The binder, a nanobody, covers a mostly helical and largely hydrophobic surface of the FeoC like transcriptional regulator from Frischella, including its N terminus. Nothing here is measured: every structure and outcome comes from a computed prediction.

Target: MLLTNIYHYIELNGRVSLLNLTRHFHLKESAIKPMLEFWVRKGKLTAINLPVSACVTNKVCADCHECDPSALQFYQLND

Starting binder: QVQLVESGGGLVQAGGSLRLSCTASGRTSDIIETAWFRQAPGKEREFLATVLTFDGSTYYMDSVKGRFTISRDKGKNTVYLQMDSLKPEDTAVYYCTALDLERLSSQYWGQGTQVTVSS

Computed backbone of the complex, before any changes:
Amino acid sequence: MLLTNIYHYIELNGRVSLLNLTRHFHLKESAIKPMLEFWVRKGKLTAINLPVSACVTNKVCADCHECDPSALQFYQLND
Amino acid sequence: QVQLVESGGGLVQAGGSLRLSCTASGRTSDIIETAWFRQAPGKEREFLATVLTFDGSTYYMDSVKGRFTISRDKGKNTVYLQMDSLKPEDTAVYYCTALDLERLSSQYWGQGTQVTVSS
């Protein structure tokens, strides 16, 4: 099941970027983001958005060469 | 809870079509995803297609994309799998499964319906 696989992947891996999620599930951002927002709306995930300055200083990812916006968007379980 | 019953299986010639139905009964209001799987003899259960309740979006395995279509009739609590251009390798037991928001650690399964494609 796609919705549960996404939920359990984040459960297993903690805080996960939107970029990681698109690569892992082989889904475009436009496809996976509505599924993540469904879980946020149900109170199961929290969305975290970091500023572009985090990418420039490499605080978020060591290889954030292009400052991809999806590397600055994270999801984690809402405990 | 939720009971799922598949129907529409049978024997068909290669190149033919079948439409499978998955009818849900019981407490169906919290179903968030319904999917089709199949299992050929001696093989593992294979994901085919899924439909999400919240926006009706659908996703397919590449092996069936363009030949199979999943759709949902909300009024009948029924999800369909239209199978076109059937091949002998599509021979399997076809299962529907449903994910309930209240039971994320497990999913409901139907009993399966046999599809046999002769050459």

Numbering runs sequentially along each chain, not by an antibody scheme. All mutations are in the binder, and each design is made from and compared with the template, the best design so far.

## The end of CDR3

What do S105R and Q107P do, when S105 has no steady contact and Q107 lies against the target's M1?

They are expected to help, and both enter the template. R105 packs on target H8 and forms a salt bridge with E11, likely extending the interface. P107 gives up M1, but binder T97 reaches it, and binder L104 gains target Y7 and a backbone hydrogen bond to T4.

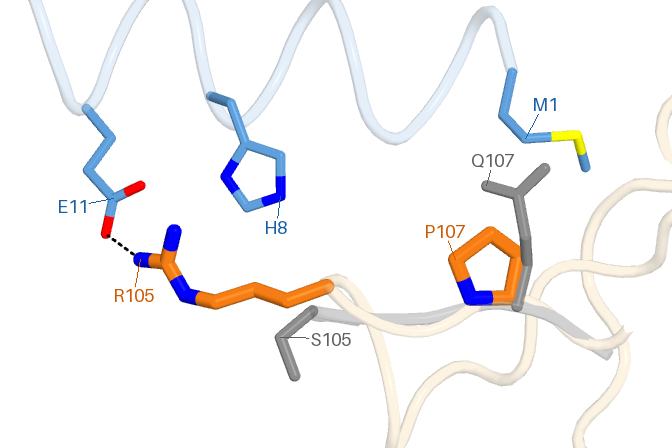
S105R and Q107P near target M1, H8 and E11, with old side chains gray, new ones orange and target residues blue. In every panel, a dashed line is a polar contact in that particular model; the description keeps to bonds found in a majority of the models.

## Two peripheral positions

In CDR2, D55 has no steady partner, and in CDR3, A98 only grazes target M1. How do D55S and A98L fare?

The result is a predicted loss. Neither position gains contact, and binder D30 even forms a salt bridge with target K42, so the contacts leave this unexplained.

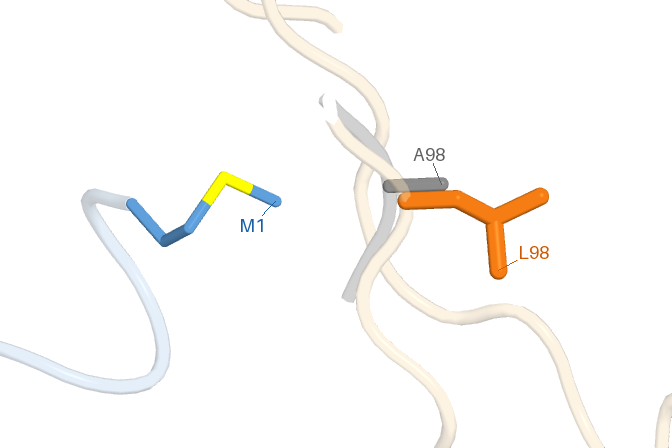
A98L beside target M1.

## CDR2 and CDR3 together

F54 covers target L3, P34, M35 and F38, while L101 rests on target W39 and K42. What follows from F54I with L101F?

A large predicted loss follows, with no reliable binding pose. Isoleucine may cover the broad hydrophobic patch less well than a ring, though the mutations are not separated here.

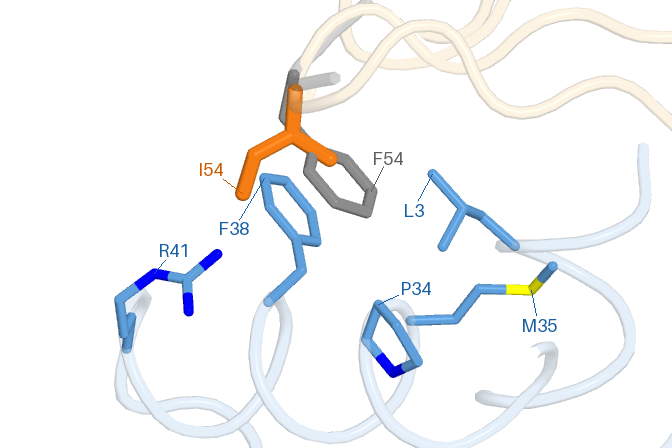
F54I by target L3, P34, M35 and F38.

## Two leucines

What about L52D and L104N, where L52 touches target L3 and M35, and L104 touches target T4, Y7 and W39?

These are expected to hurt badly, and the binder cannot be placed with confidence. Burying polar groups against greasy side chains probably costs more in lost hydration than it returns.

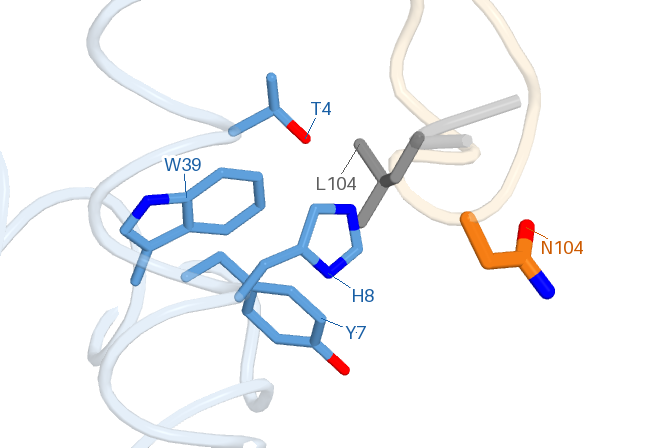
L104N overlaid on the template's pose, near target T4, Y7 and W39.

## CDR1 and the base of CDR3

I32 sits against target L3, F38 and W39, and P107 has no lasting contact. How does I32M with P107F compare?

The predicted loss is large, and the pose becomes uncertain. Flexible methionine may fit less snugly than isoleucine, or CDR3 may miss proline's rigidity.

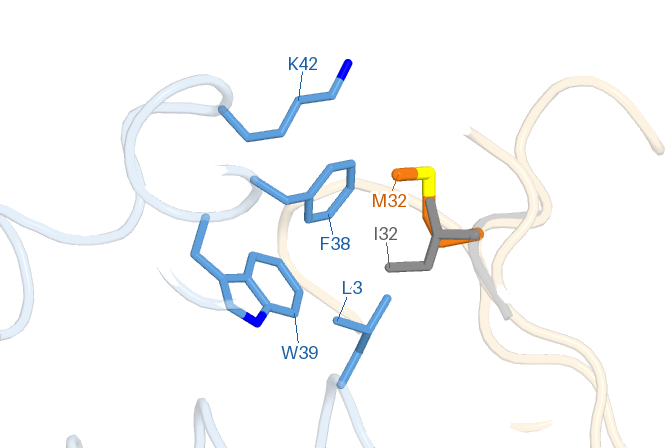
I32M overlaid on the template's pose, among target L3, F38 and W39.

## Charges at 52 and 105

What happens with L52E and R105K, replacing the leucine on target L3 and M35 and the arginine on target H8 and E11?

The pair is expected to hurt greatly, leaving no dependable pose. Lysine keeps the positive charge, so an acid facing hydrophobic residues is the likelier cause.

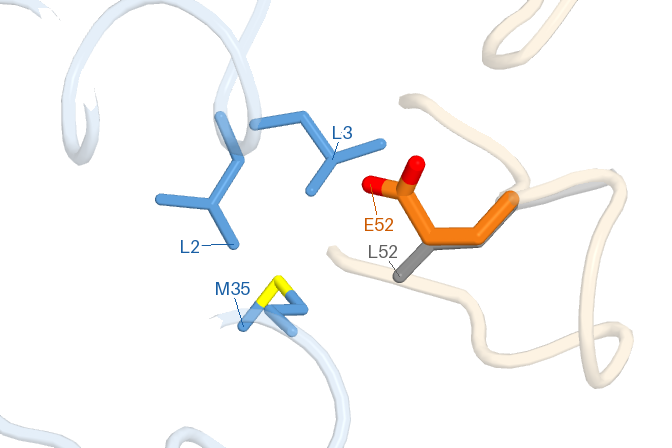
L52E by target L2, L3 and M35.

## Within CDR3

L99 meets target M1 and T4, and L101 meets target W39 and K42. What do L99V and L101F bring?

They bring a predicted gain, and both join the template. V99 keeps its partners and F101 adds target K44, although binder L104 loses its hydrogen bond to T4. The ring plausibly covers the tryptophan and lysine stems more fully. Since L101F is tolerated here, F54I looks responsible for their earlier joint loss.

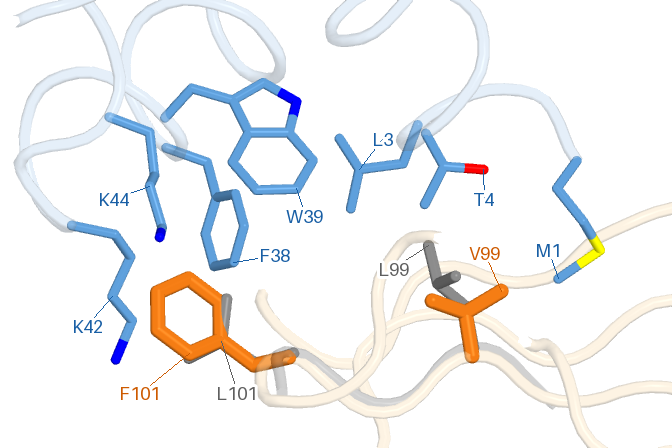
L99V and L101F by target M1, T4, W39, K42 and K44.

## Positions 54 and 105

How does the design respond to F54G and R105F, given that F54 covers target L3, P34 and F38 and R105 pairs with target E11?

It suffers a large predicted loss, and no convincing pose emerges. Glycine offers the patch no side chain and phenylalanine cannot form a salt bridge; either could matter.

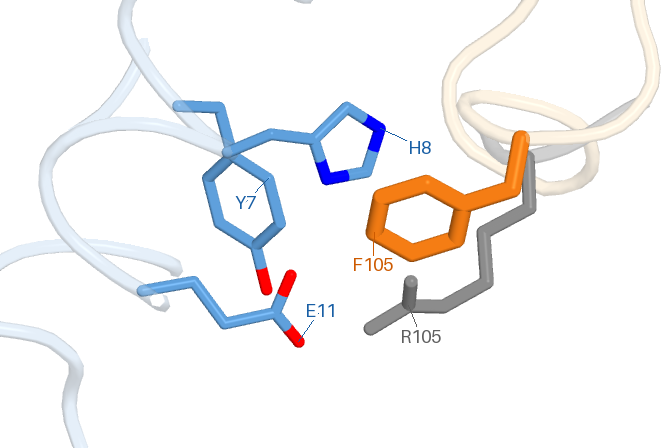
R105F overlaid on the template's pose, near target Y7, H8 and E11.

## Around the target's N terminus

E33 hydrogen bonds to the backbone of target L2 and L3, and L52 touches target L3 and M35. What comes of E33V with L52Y?

Together they are expected to hurt severely, leaving the binder's position unresolved. Valine's side chain cannot accept those hydrogen bonds, and tyrosine may crowd the leucine's space.

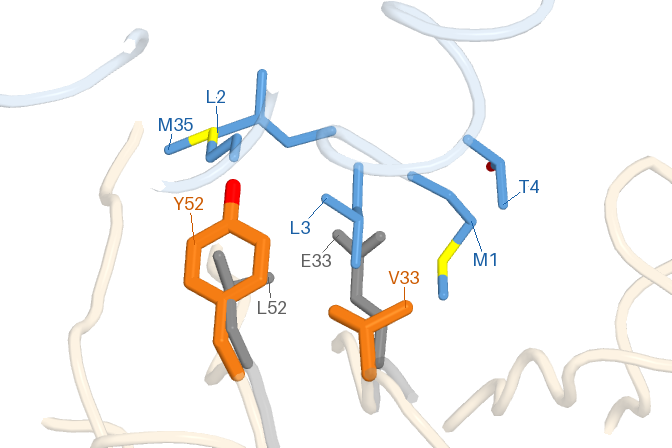
E33V and L52Y overlaid on the template's pose, by target M1, L2, L3 and M35.

## Charges in CDR3

F101 lies across target W39, K42 and K44, while R105 pairs with target E11. What is the effect of F101E and R105K?

The effect is a large predicted loss. E101 forms a salt bridge with target K42 but leaves W39 and K44, and K105 touches H8 without pairing with E11. An exposed ion pair seems a poor trade for aromatic packing.

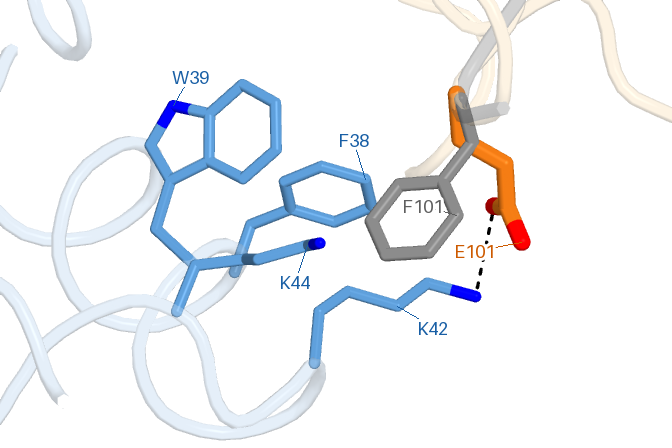
F101E near target W39, K42 and K44.

## Neighboring tyrosines

What do L104Y and R105Y do where L104 contacts target Y7, H8 and W39, and R105 pairs with target E11?

They are expected to hurt heavily, and the model finds no trustworthy pose. Tyrosine may be too bulky at 104, and it lacks arginine's charge at 105.

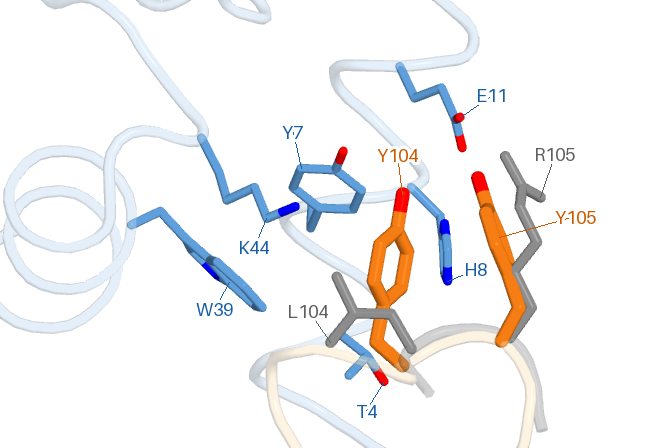
L104Y and R105Y overlaid on the template's pose, near target Y7, H8, E11 and W39.

## Positions 35 and 101

A35 touches target M1, and F101 spans target W39, K42 and K44. How does A35V with F101E turn out?

A large loss is predicted. V35 keeps M1, though binder V99 loses target T4. E101 again trades W39 and K44 for a salt bridge to K42, so the missing ring is the common suspect.

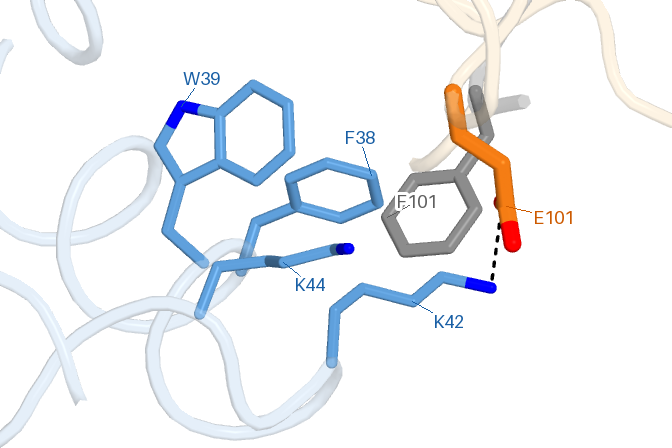
F101E beside target W39, K42 and K44.

## Away from the interface

Neither S29 in CDR1 nor R103 in CDR3 steadily touches the target. What do S29D and R103D change?

They are expected to help, and the template takes both. Neither aspartate makes a steady contact, so packing offers no explanation. Added negative charge might suit the target's R41, K42 and K44 from a distance.

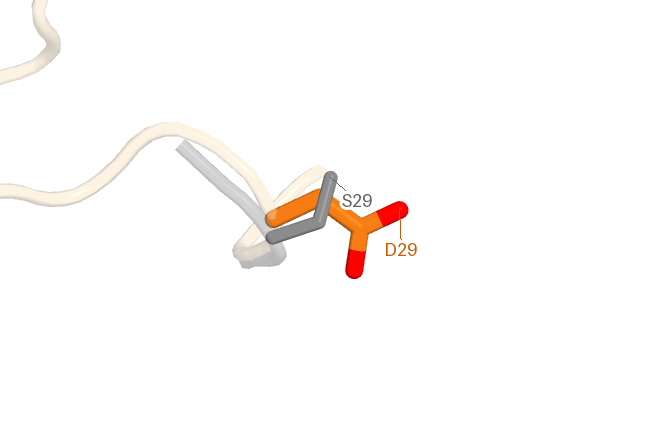
S29D, with no target residue close enough to be drawn.

## A methionine and a proline

What about F54M and L104P, when F54 covers target L3, P34 and F38, and L104 packs on target Y7 and W39 and hydrogen bonds to H8 through its backbone?

The predicted loss is steep, with no credible pose. Methionine lacks the flat ring, while proline has no backbone NH and may distort CDR3.

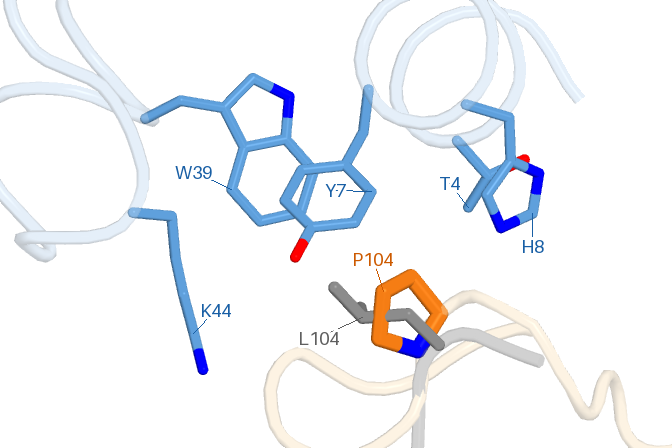
L104P by target Y7, H8 and W39.

## Two starting residues

How do the reversions F101L and R105S fare, given F101's hold on target W39, K42 and K44 and R105's bridge to target E11?

They are expected to hurt. L101 misses K44, S105 only brushes target H8, and binder E33 loses a hydrogen bond to target T4. This suggests that the ring, the arginine or both contribute to the earlier gains.

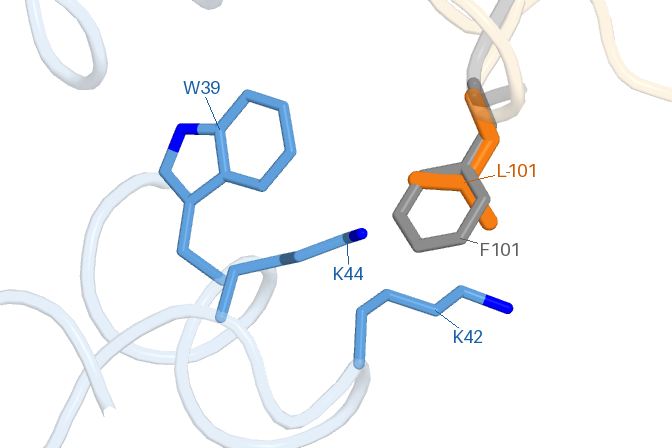
F101L near target W39, K42 and K44.

## Two aspartates

With neither D55 nor D103 in steady contact, what follows from D55N and D103R?

A predicted loss follows. N55 only skims target P34 and R103 finds no partner, while binder E33 loses its hydrogen bond to target T4 and binder F37 leaves M1. The result fits a preference for negative charge without establishing it.

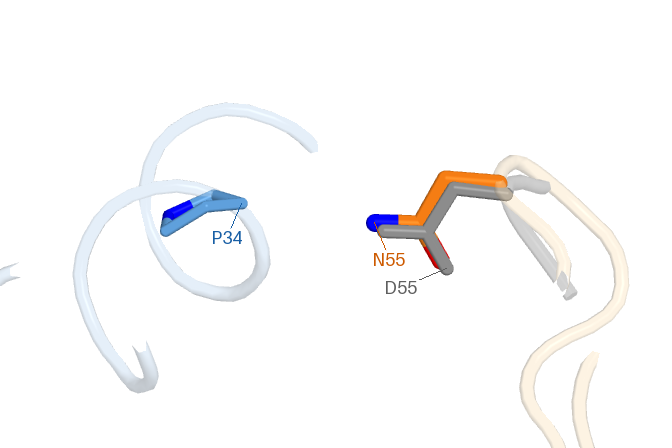
D55N beside target P34.

## Two branched side chains

I32 contacts target L3, F38 and W39, and V99 contacts target M1 and T4. What do I32L and V99D do?

This combination is expected to hurt. L32 loses L3, and D99 gains a hydrogen bond to T4 while binder E33 loses its own bonds to that residue. The aspartate may be competing with E33.

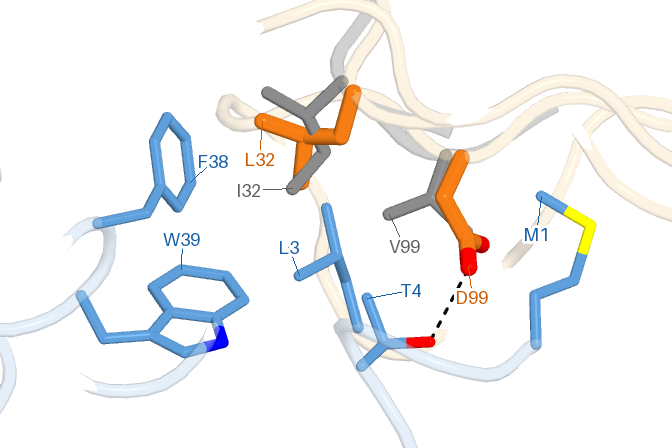
I32L and V99D among target M1, L3, T4, F38 and W39.

## Rings in CDR1

E33 hydrogen bonds to target L2, L3 and T4, and A35 adjoins target M1. What happens with E33H and A35F?

The outcome is a large predicted loss and an indeterminate pose. Histidine probably cannot reproduce the carboxylate's bonds, and phenylalanine may crowd M1.

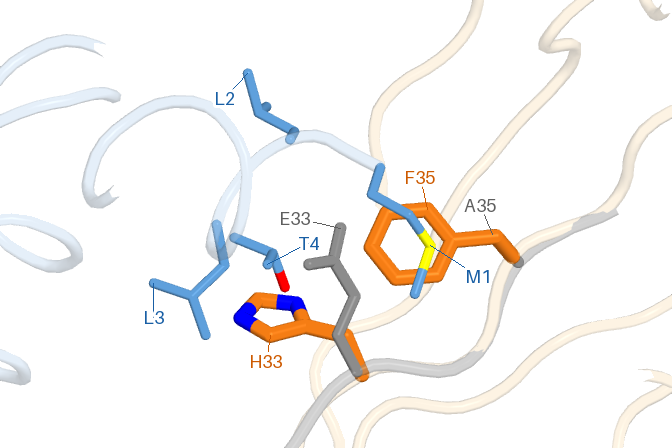
E33H and A35F overlaid on the template's pose, by target M1, L2, L3 and T4.

## Two lysines

How do A35K and R105K compare with an alanine on target M1 and an arginine paired with target E11?

They are expected to hurt substantially. K105 keeps the salt bridge and K35 touches M1, but binder T97 and V99 lose M1. The long, charged side chain at 35 may disturb the packing there.

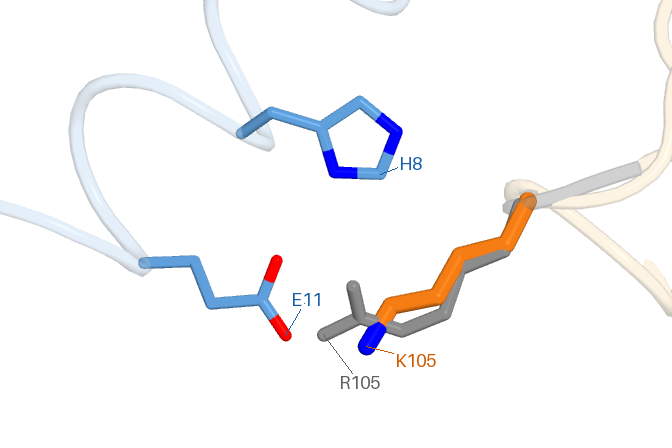
R105K near target H8 and E11.

## What the target wants

The best design carries S29D, L99V, L101F, R103D, S105R and Q107P, a large predicted gain over the start, with a confidently modelled interface.

Final binder: QVQLVESGGGLVQAGGSLRLSCTASGRTDDIIETAWFRQAPGKEREFLATVLTFDGSTYYMDSVKGRFTISRDKGKNTVYLQMDSLKPEDTAVYYCTAVDFEDLRSPYWGQGTQVTVSS

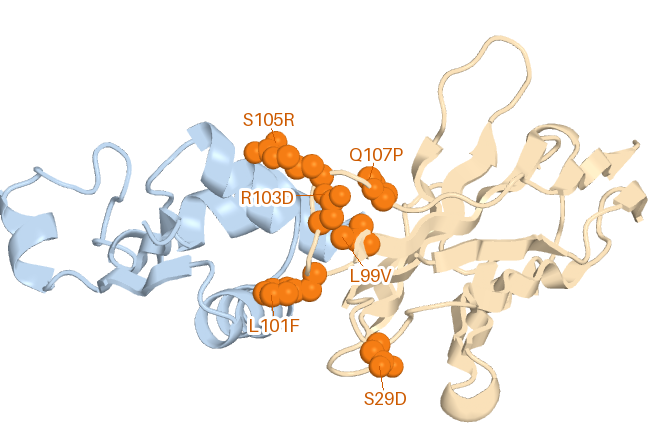
The final complex, with the target pale blue, the binder pale orange and side chains that differ from the start as orange spheres.

Because mutations come in pairs, single-position preferences remain inferences. The predictions favor a hydrophobic core: binder I32, L52 and F54 around target L3, M35 and F38, with F101 and L104 on target W39. Rings appear to suit 54 and 101, and branched aliphatic side chains suit 32, 52 and 104.

They also favor binder E33 bonding to the target's N-terminal backbone, a small residue at 35 and a compact nonpolar one at 99 beside target M1, and arginine at 105 for target E11. Aspartates outside the interface may help. The predictions argue against charges on the hydrophobic patch, extra bulk at 35, 52 or 104, and trading aromatic packing for a salt bridge.